The target was an Htaa domain-containing protein from Microbacteriaceae, possibly a single domain of it.

Target sequence: MSALVWAVKRSLLGYVRGMSDGTVATAGGVHEGDAGFVFPGDGRVFSGSVTLTGHGGMMRVILADPALVTRGDTWMLEIADPDDGAARLPFATVAAFDGSTGTGVALTADGADLFFGPYEAGTPLEDFTIRA

Starting minibinder sequence: DKFNLYLYAPDVTEKTEHKFLKLKFKIAKKAMKIYEKYKDDVEKLAKEIKKLVKIEQKKAGFEIKSFRIKYIDPKTGKIVNKTVDIDSN

Modelled complex:
Amino acid sequence: MSALVWAVKRSLLGYVRGMSDGTVATAGGVHEGDAGFVFPGDGRVFSGSVTLTGHGGMMRVILADPALVTRGDTWMLEIADPDDGAARLPFATVAAFDGSTGTGVALTADGADLFFGPYEAGTPLEDFTIRA
Amino acid sequence: DKFNLYLYAPDVTEKTEHKFLKLKFKIAKKAMKIYEKYKDDVEKLAKEIKKLVKIEQKKAGFEIKSFRIKYIDPKTGKIVNKTVDIDSN
């Protein structure tokens, strides 16, 4: 039994929440705590989603079922691919993970594409923690 | 049916992020109308969106380096995924 605690990108959340039609929705057991969204899980595999919407439906970003994995020598946050529910999207690299805290979190090219610019590969995201 | 516009401006900072996001969705809304008119001609669509981006970046004070358009070609059913540099001919 574990939880991923992650705010994703606070500047983006602020943008969405500042819009009159902006929404930040949680589902699948996710709730928002003081340090960020809390995704329920086991080990380094988590479930549930955060959905950002706004601009009359032109913005719709779904971050679902995150997992911390390794790809070669690199720590990686992957999520459910919003275009193919059977696939995983490599969302962000993690420069360091000490068993509880991930730092140096940065979008991959594939992750950045979910936002339609201006974000690119390497755009920084918030640190996260995994609680046992 | 689904048309996506990606805007890239390497000089966007933490202080200008929200202003750029507003600009991006303003451009995307206008680009949707251009897409509806020219979706059968990718080269003309790209040319018209380039004109739009050049006008809007000057008004807002950003330097957009490139944009990308992605949609399903209505005649072939295949994905168009084209990157256009603002400073190219």

All structures and binding effects described here came from computation, not from measurement.

## Variant 1: position 6

The edit was Y to H at position 6, on the binder's first strand, where the tyrosine had packed against target D113 and F116. The variant was predicted to bind more weakly, and the starting design remained the incumbent. The histidine touched target F116 and G117 and hydrogen-bonded to D113 and the Y119 backbone. These polar contacts apparently did not make up for the larger ring.

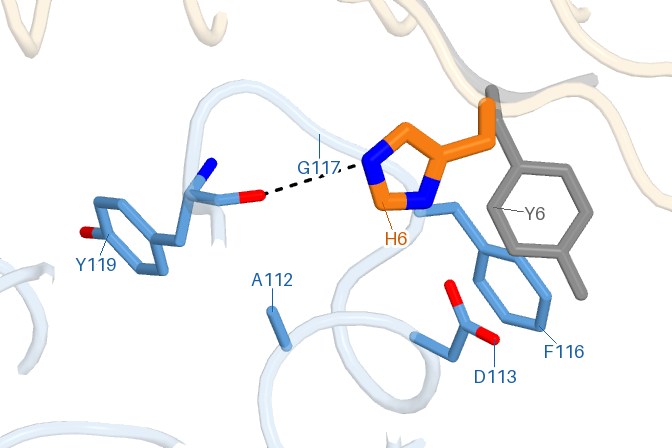
Y to H at position 6 near target D113, F116, G117 and Y119, with the old side chain gray, the new one orange and target residues blue. Here and below, any dashes link polar atoms that lie close in one sampled model; the discussion ignores those that don't recur across predictions.

## Variant 2: position 17

Binder E17, on the first helix, had hydrogen-bonded to target S11 and Y119 and lain against Y119. The edit, E to D at position 17, brought a large predicted loss. The variant could not be placed reliably on the target, so its contacts were unknown. Aspartate keeps the charge but is one carbon shorter, and may have been unable to reach both partners.

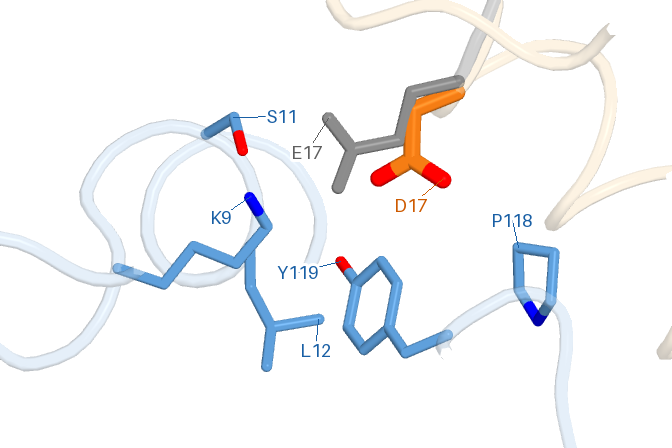
E to D at position 17, overlaid on the incumbent's pose, near target S11, L12 and Y119.

## Variant 3: position 20

The edit F to E at position 20 replaced a helix residue that had rested on target P118. The modelled interaction got much weaker. The glutamate made no lasting contact with the target, and binder N4 and Y6 came away from target F116, although new hydrogen bonds formed elsewhere. Proline's nonpolar ring probably favored a flat partner over a flexible, charged one.

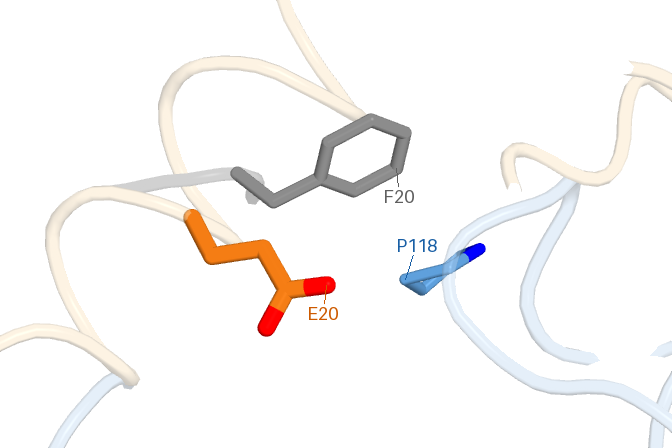
F to E at position 20 beside target P118.

## Variant 4: position 68

On the second strand, binder R68 had formed a salt bridge with target D113. With R to F at position 68, the design was expected to be a far weaker binder. Its placement on the target was too uncertain to read contacts from. Phenylalanine cannot pair with a carboxylate, so the missing salt bridge was a plausible cause.

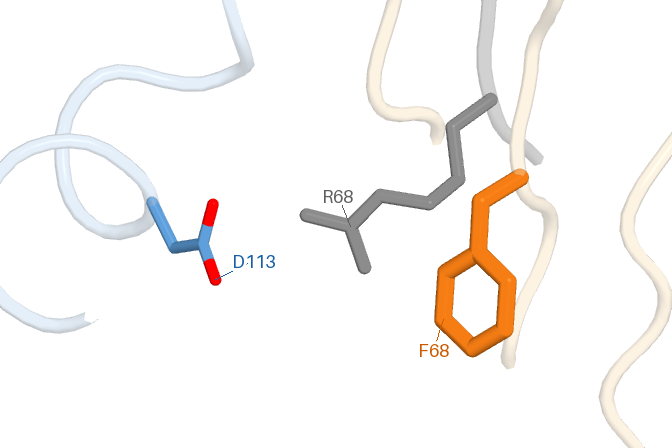
R to F at position 68 with target D113.

## Variant 5: position 20

The edit F to H at position 20 again replaced the phenylalanine lying on target P118. This variant was predicted to bind more tightly and became the incumbent. The histidine stayed on P118, and binder E17 gained packing against target S11. Unlike glutamate, histidine offered the proline a flat ring, though the contacts did not make clear why it outdid phenylalanine.

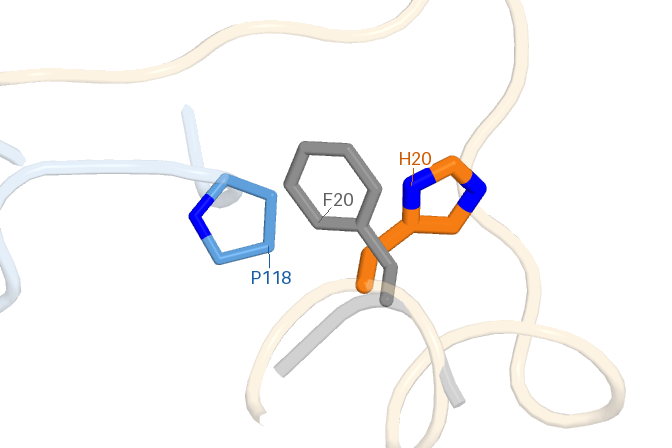
F to H at position 20 beside target P118.

## Variant 6: position 18

Binder H18, in the first helix, had packed against target Y15 and hydrogen-bonded to the S11 backbone. The edit H to R at position 18 was expected to hurt badly. The arginine lost both contacts and touched target G14 instead, while binder K24 lost a hydrogen bond to the target's F115 backbone. A compact ring seemed to fit beside Y15 better than a long, charged chain.

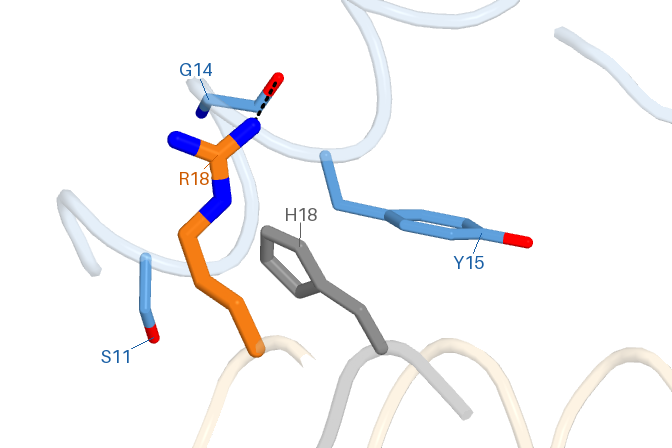
H to R at position 18 near target S11, G14 and Y15.

## Variant 7: position 5

The edit was L to G at position 5, a first-strand residue that had only grazed target F116. The predicted loss was large. Glycine's contact was just as marginal, but binder K22 and K24 lost their hydrogen bonds to target Y15 and F115, respectively. The effect was probably indirect: glycine makes strands more flexible, and the leucine may have helped hold the binder's helix in place.

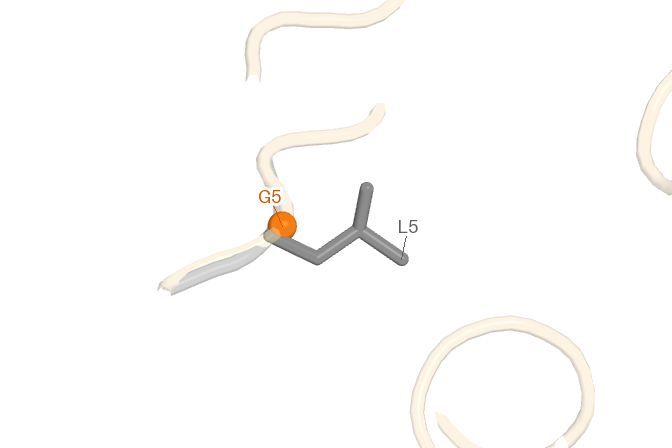
L to G at position 5, with no target residue near enough to be drawn.

## Variant 8: position 25

Binder F25, further along the helix, had sat against target H55, M58 and M59. After the edit F to L at position 25, the design was predicted to bind much more weakly. The leucine kept those neighbors and also touched target Y15, so no missing partner explained the result. A broad aromatic face may have covered the methionines better than a smaller, branched side chain.

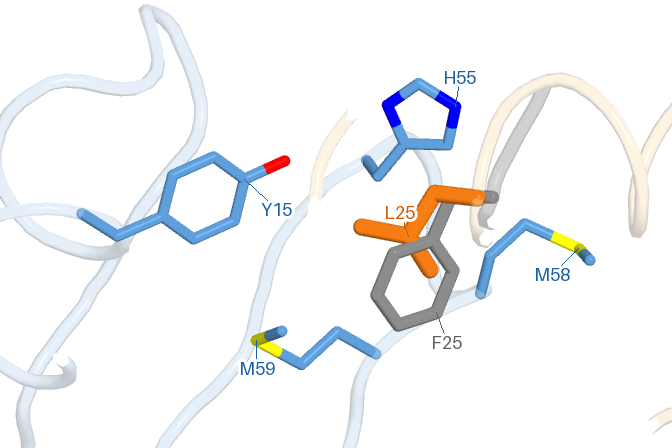
F to L at position 25 among target Y15, H55, M58 and M59.

## Variant 9: position 6

The edit Y to H at position 6 was repeated, now on the incumbent carrying H20, where the tyrosine still lay against target D113 and F116. The modelled interaction became far weaker. The histidine's only contact was a hydrogen bond to the target's Y119 backbone, and binder N4 also left F116. Both attempts suggested that this strand benefited from tyrosine's broader packing surface.

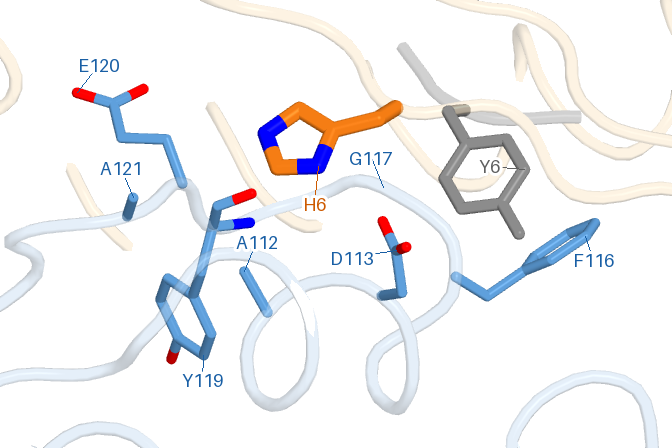
Y to H at position 6 near target D113, F116, G117, Y119 and E120.

## Variant 10: position 7

Binder L7 had joined the first strand to target F116 through a backbone-to-backbone hydrogen bond. The edit L to W at position 7 produced a large predicted loss. The tryptophan kept that bond and reached target P118, but binder Y8 left target G117 and E120 and hydrogen-bonded to D113 instead. Binder K24 also lost its bond to target F115. The bulky indole probably pushed nearby residues out of position.

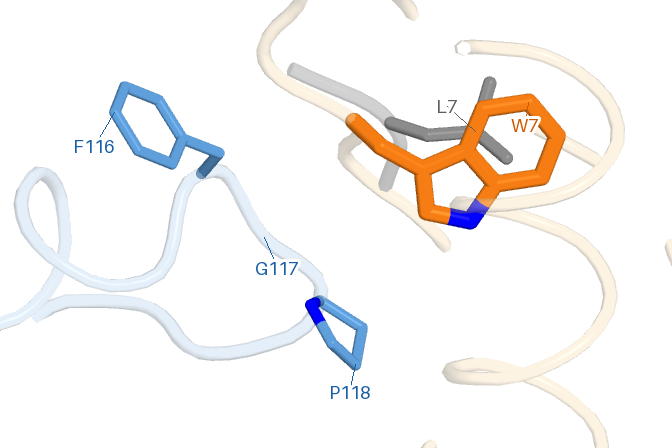
L to W at position 7 near target F116, G117 and P118.

## Variant 11: position 25

The edit F to H at position 25 changed the ring that had packed on target H55, M58 and M59. The result was expected to be a much weaker binder. The histidine still touched target H55 and M59 and added a hydrogen bond to H55, but it lost M58. Taken with the leucine variant, this suggested that the patch favored a side chain that was both aromatic and hydrophobic.

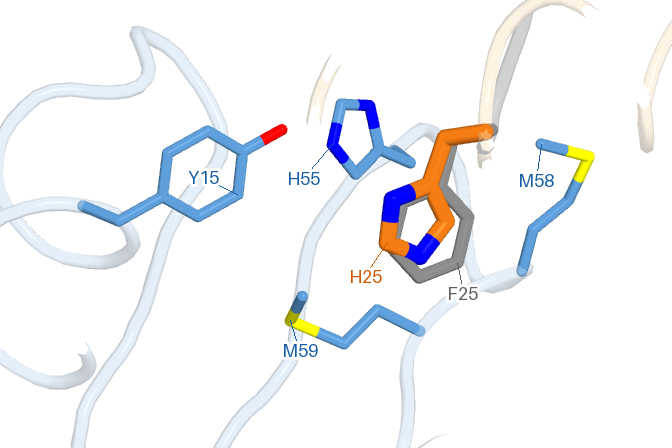
F to H at position 25 among target Y15, H55, M58 and M59.

## Variant 12: position 21

In the first helix, binder L21 had packed against both target Y15 and P118. The edit L to Q at position 21 was expected to hurt severely. No dependable bound arrangement emerged, leaving the glutamine's contacts unknown. A polar amide was probably a poor substitute for hydrocarbon between those rings.

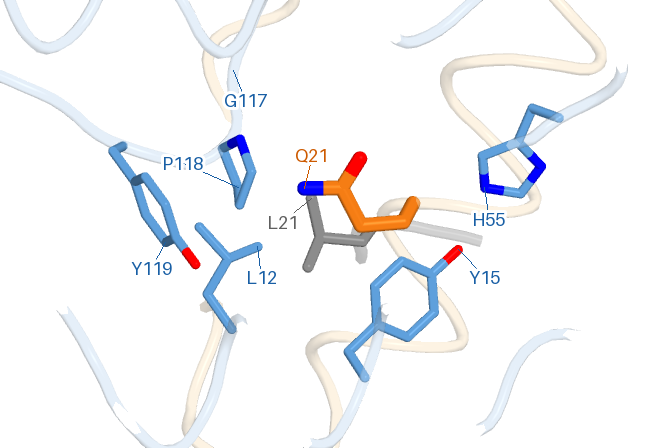
L to Q at position 21 near target L12, Y15, P118 and Y119.

## Variant 13: position 21

The edit L to R at position 21 replaced the same leucine between target Y15 and P118. This variant was predicted to bind far more weakly. The arginine kept Y15 and hydrogen-bonded to target Y119 but lost P118, while binder K22 and K24 lost their hydrogen bonds to target Y15 and F115. One new polar contact seemed insufficient to pay for a charge in a largely nonpolar site.

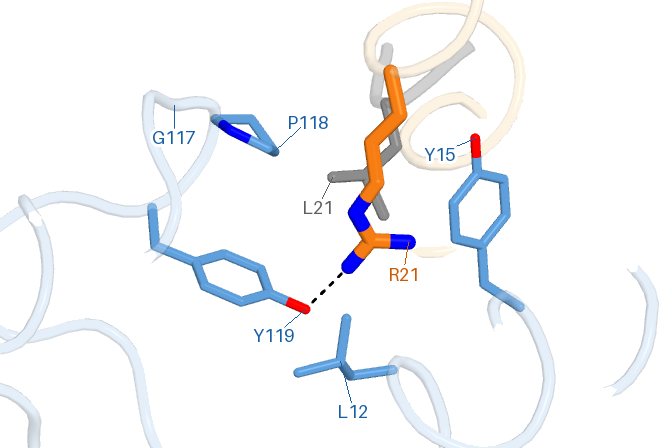
L to R at position 21 near target L12, Y15, P118 and Y119.

## Variant 14: position 21

The edit was Y in place of the leucine that bridged target Y15 and P118, that is, L to Y at position 21. The modelled interaction got weaker. The tyrosine packed more widely, against target L12, Y15, P118 and Y119, and binder E14 gained a salt bridge with target K9. However, E14 also approached the like-charged target E126, and binder H18 and K22 lost hydrogen bonds. The cost of burying a hydroxyl may have outweighed the added packing.

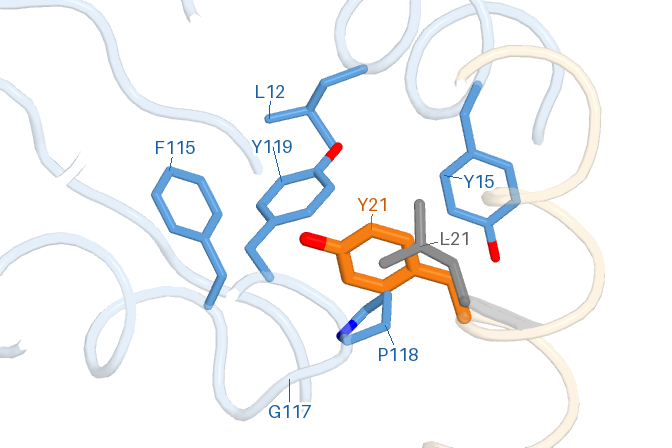
L to Y at position 21 among target L12, Y15, F115, P118 and Y119.

## Variant 15: position 8

Binder Y8, on the first strand, had lain along target G117 and E120. The edit Y to H at position 8 gave a predicted loss. The histidine traded that packing for a hydrogen bond to E120, and binder V12 lost contact with target P118. As at position 6, the larger ring appeared to be worth more than a new polar contact.

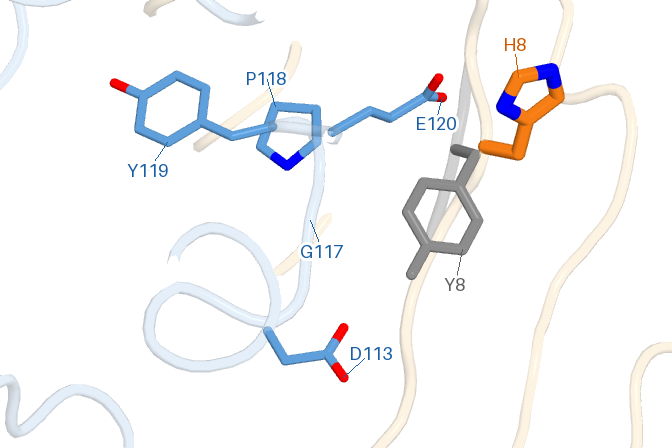
Y to H at position 8 near target G117, P118, Y119 and E120.

## Variant 16: position 21

The edit L to F at position 21 again replaced the leucine touching target Y15 and P118. It was expected to give a stronger binder, and the variant became the incumbent. The phenylalanine packed against target L12, Y15, P118 and Y119. Binder Y8 reached target P118, and binder E14 paired with target K9.

Binder H18 and K22 lost the same hydrogen bonds as in the tyrosine variant, so those losses could not explain the difference between the two. Phenylalanine probably filled the site better than leucine without bringing in a polar group, as glutamine, arginine and tyrosine all had.

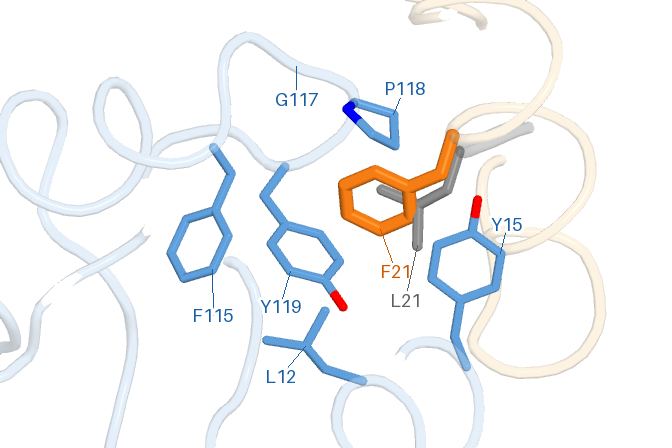
L to F at position 21 among target L12, Y15, F115, P118 and Y119.

## Variant 17: position 7

The edit L to I at position 7 altered the residue whose backbone had hydrogen-bonded to that of target F116. Predicted binding was essentially unchanged, and the incumbent was kept. The backbone bond persisted, and binder K24 added packing on target G117. Isoleucine matches leucine in size, which probably spared it the crowding suspected for tryptophan.

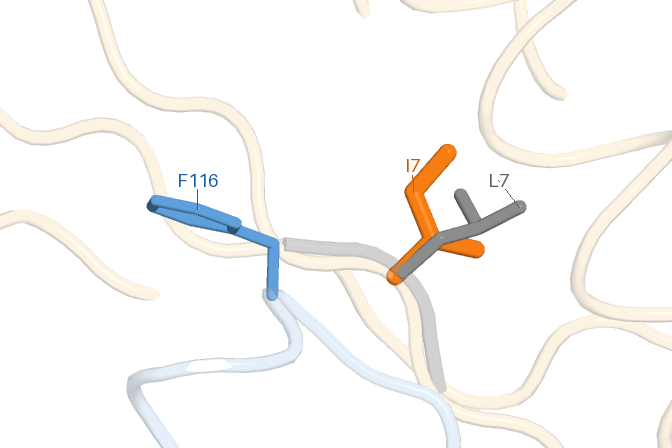
L to I at position 7 beside target F116.

## Variant 18: position 12

Binder V12, in the loop before the first helix, had touched target P118. With V to L at position 12, the modelled interaction stayed about the same, and the edit was not carried forward. The leucine reached target Y119 as well as P118. Binder H18 and K22 regained their hydrogen bonds, while binder E17 lost one to the backbone of the target's own L12. These changes may have roughly cancelled.

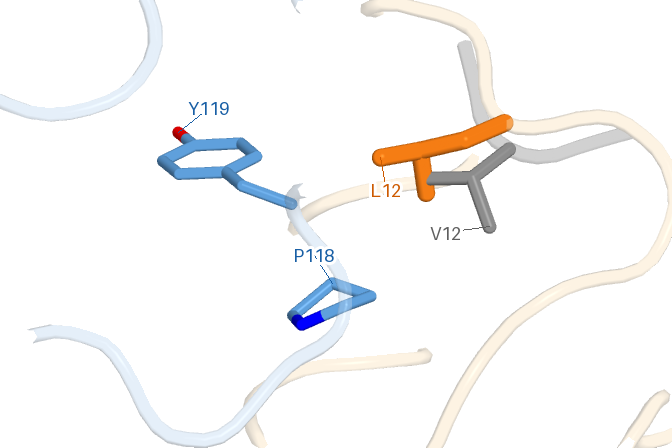
V to L at position 12 near target P118 and Y119.

## The final design and the target's preferences

The best design was variant 16, which carried F to H at position 20 and L to F at position 21. It was predicted to bind far more tightly than the starting design, and its interface was modelled with confidence.

Final sequence: DKFNLYLYAPDVTEKTEHKHFKLKFKIAKKAMKIYEKYKDDVEKLAKEIKKLVKIEQKKAGFEIKSFRIKYIDPKTGKIVNKTVDIDSN

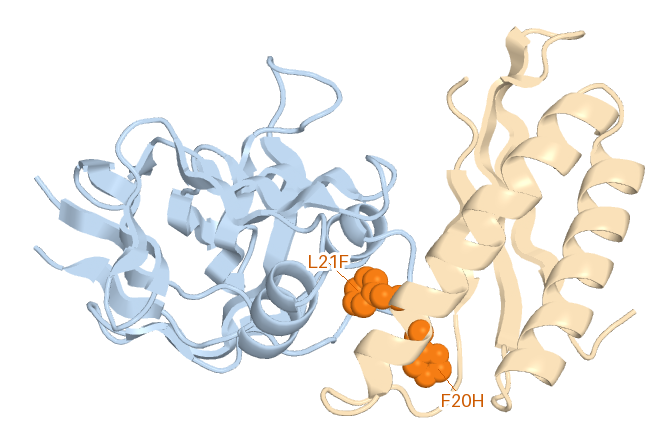
The final complex, with the target pale blue, the binder pale orange and the side chains that differ from the start shown as orange spheres.

The predictions favored well-fitted rings along the binder's first helix. Position 21 did best with phenylalanine, set among target L12, Y15, P118 and Y119, and position 25 with phenylalanine against target H55, M58 and M59. Position 20 preferred a ring on target P118, histidine above phenylalanine, and position 18 preferred histidine to arginine beside target Y15.

On the first strand, the predictions favored tyrosines at positions 6 and 8, along the target's stretch from D113 to E120. Leucine or isoleucine suited position 7, whose backbone bonded to target F116, and leucine at position 5 seemed to provide structural support. The loop accepted valine or leucine at position 12.

The favored charged residues were glutamate at position 17, reaching target S11 and Y119, and arginine at position 68, paired with target D113, although each rested on a single substitution with an uncertain pose. Salt bridges from binder E14 to target K9 and from binder K65 to target E120 also appeared in the final model but were never tested directly.

The predictions argued against polar or charged groups at positions 21 and 25, leucine at 25, glutamate at 20, a shorter acid at 17, a bulky ring at 7 and glycine at 5. Trading ring packing for a new hydrogen bond repeatedly weakened modelled binding, and touching more target residues did not by itself bring a predicted gain.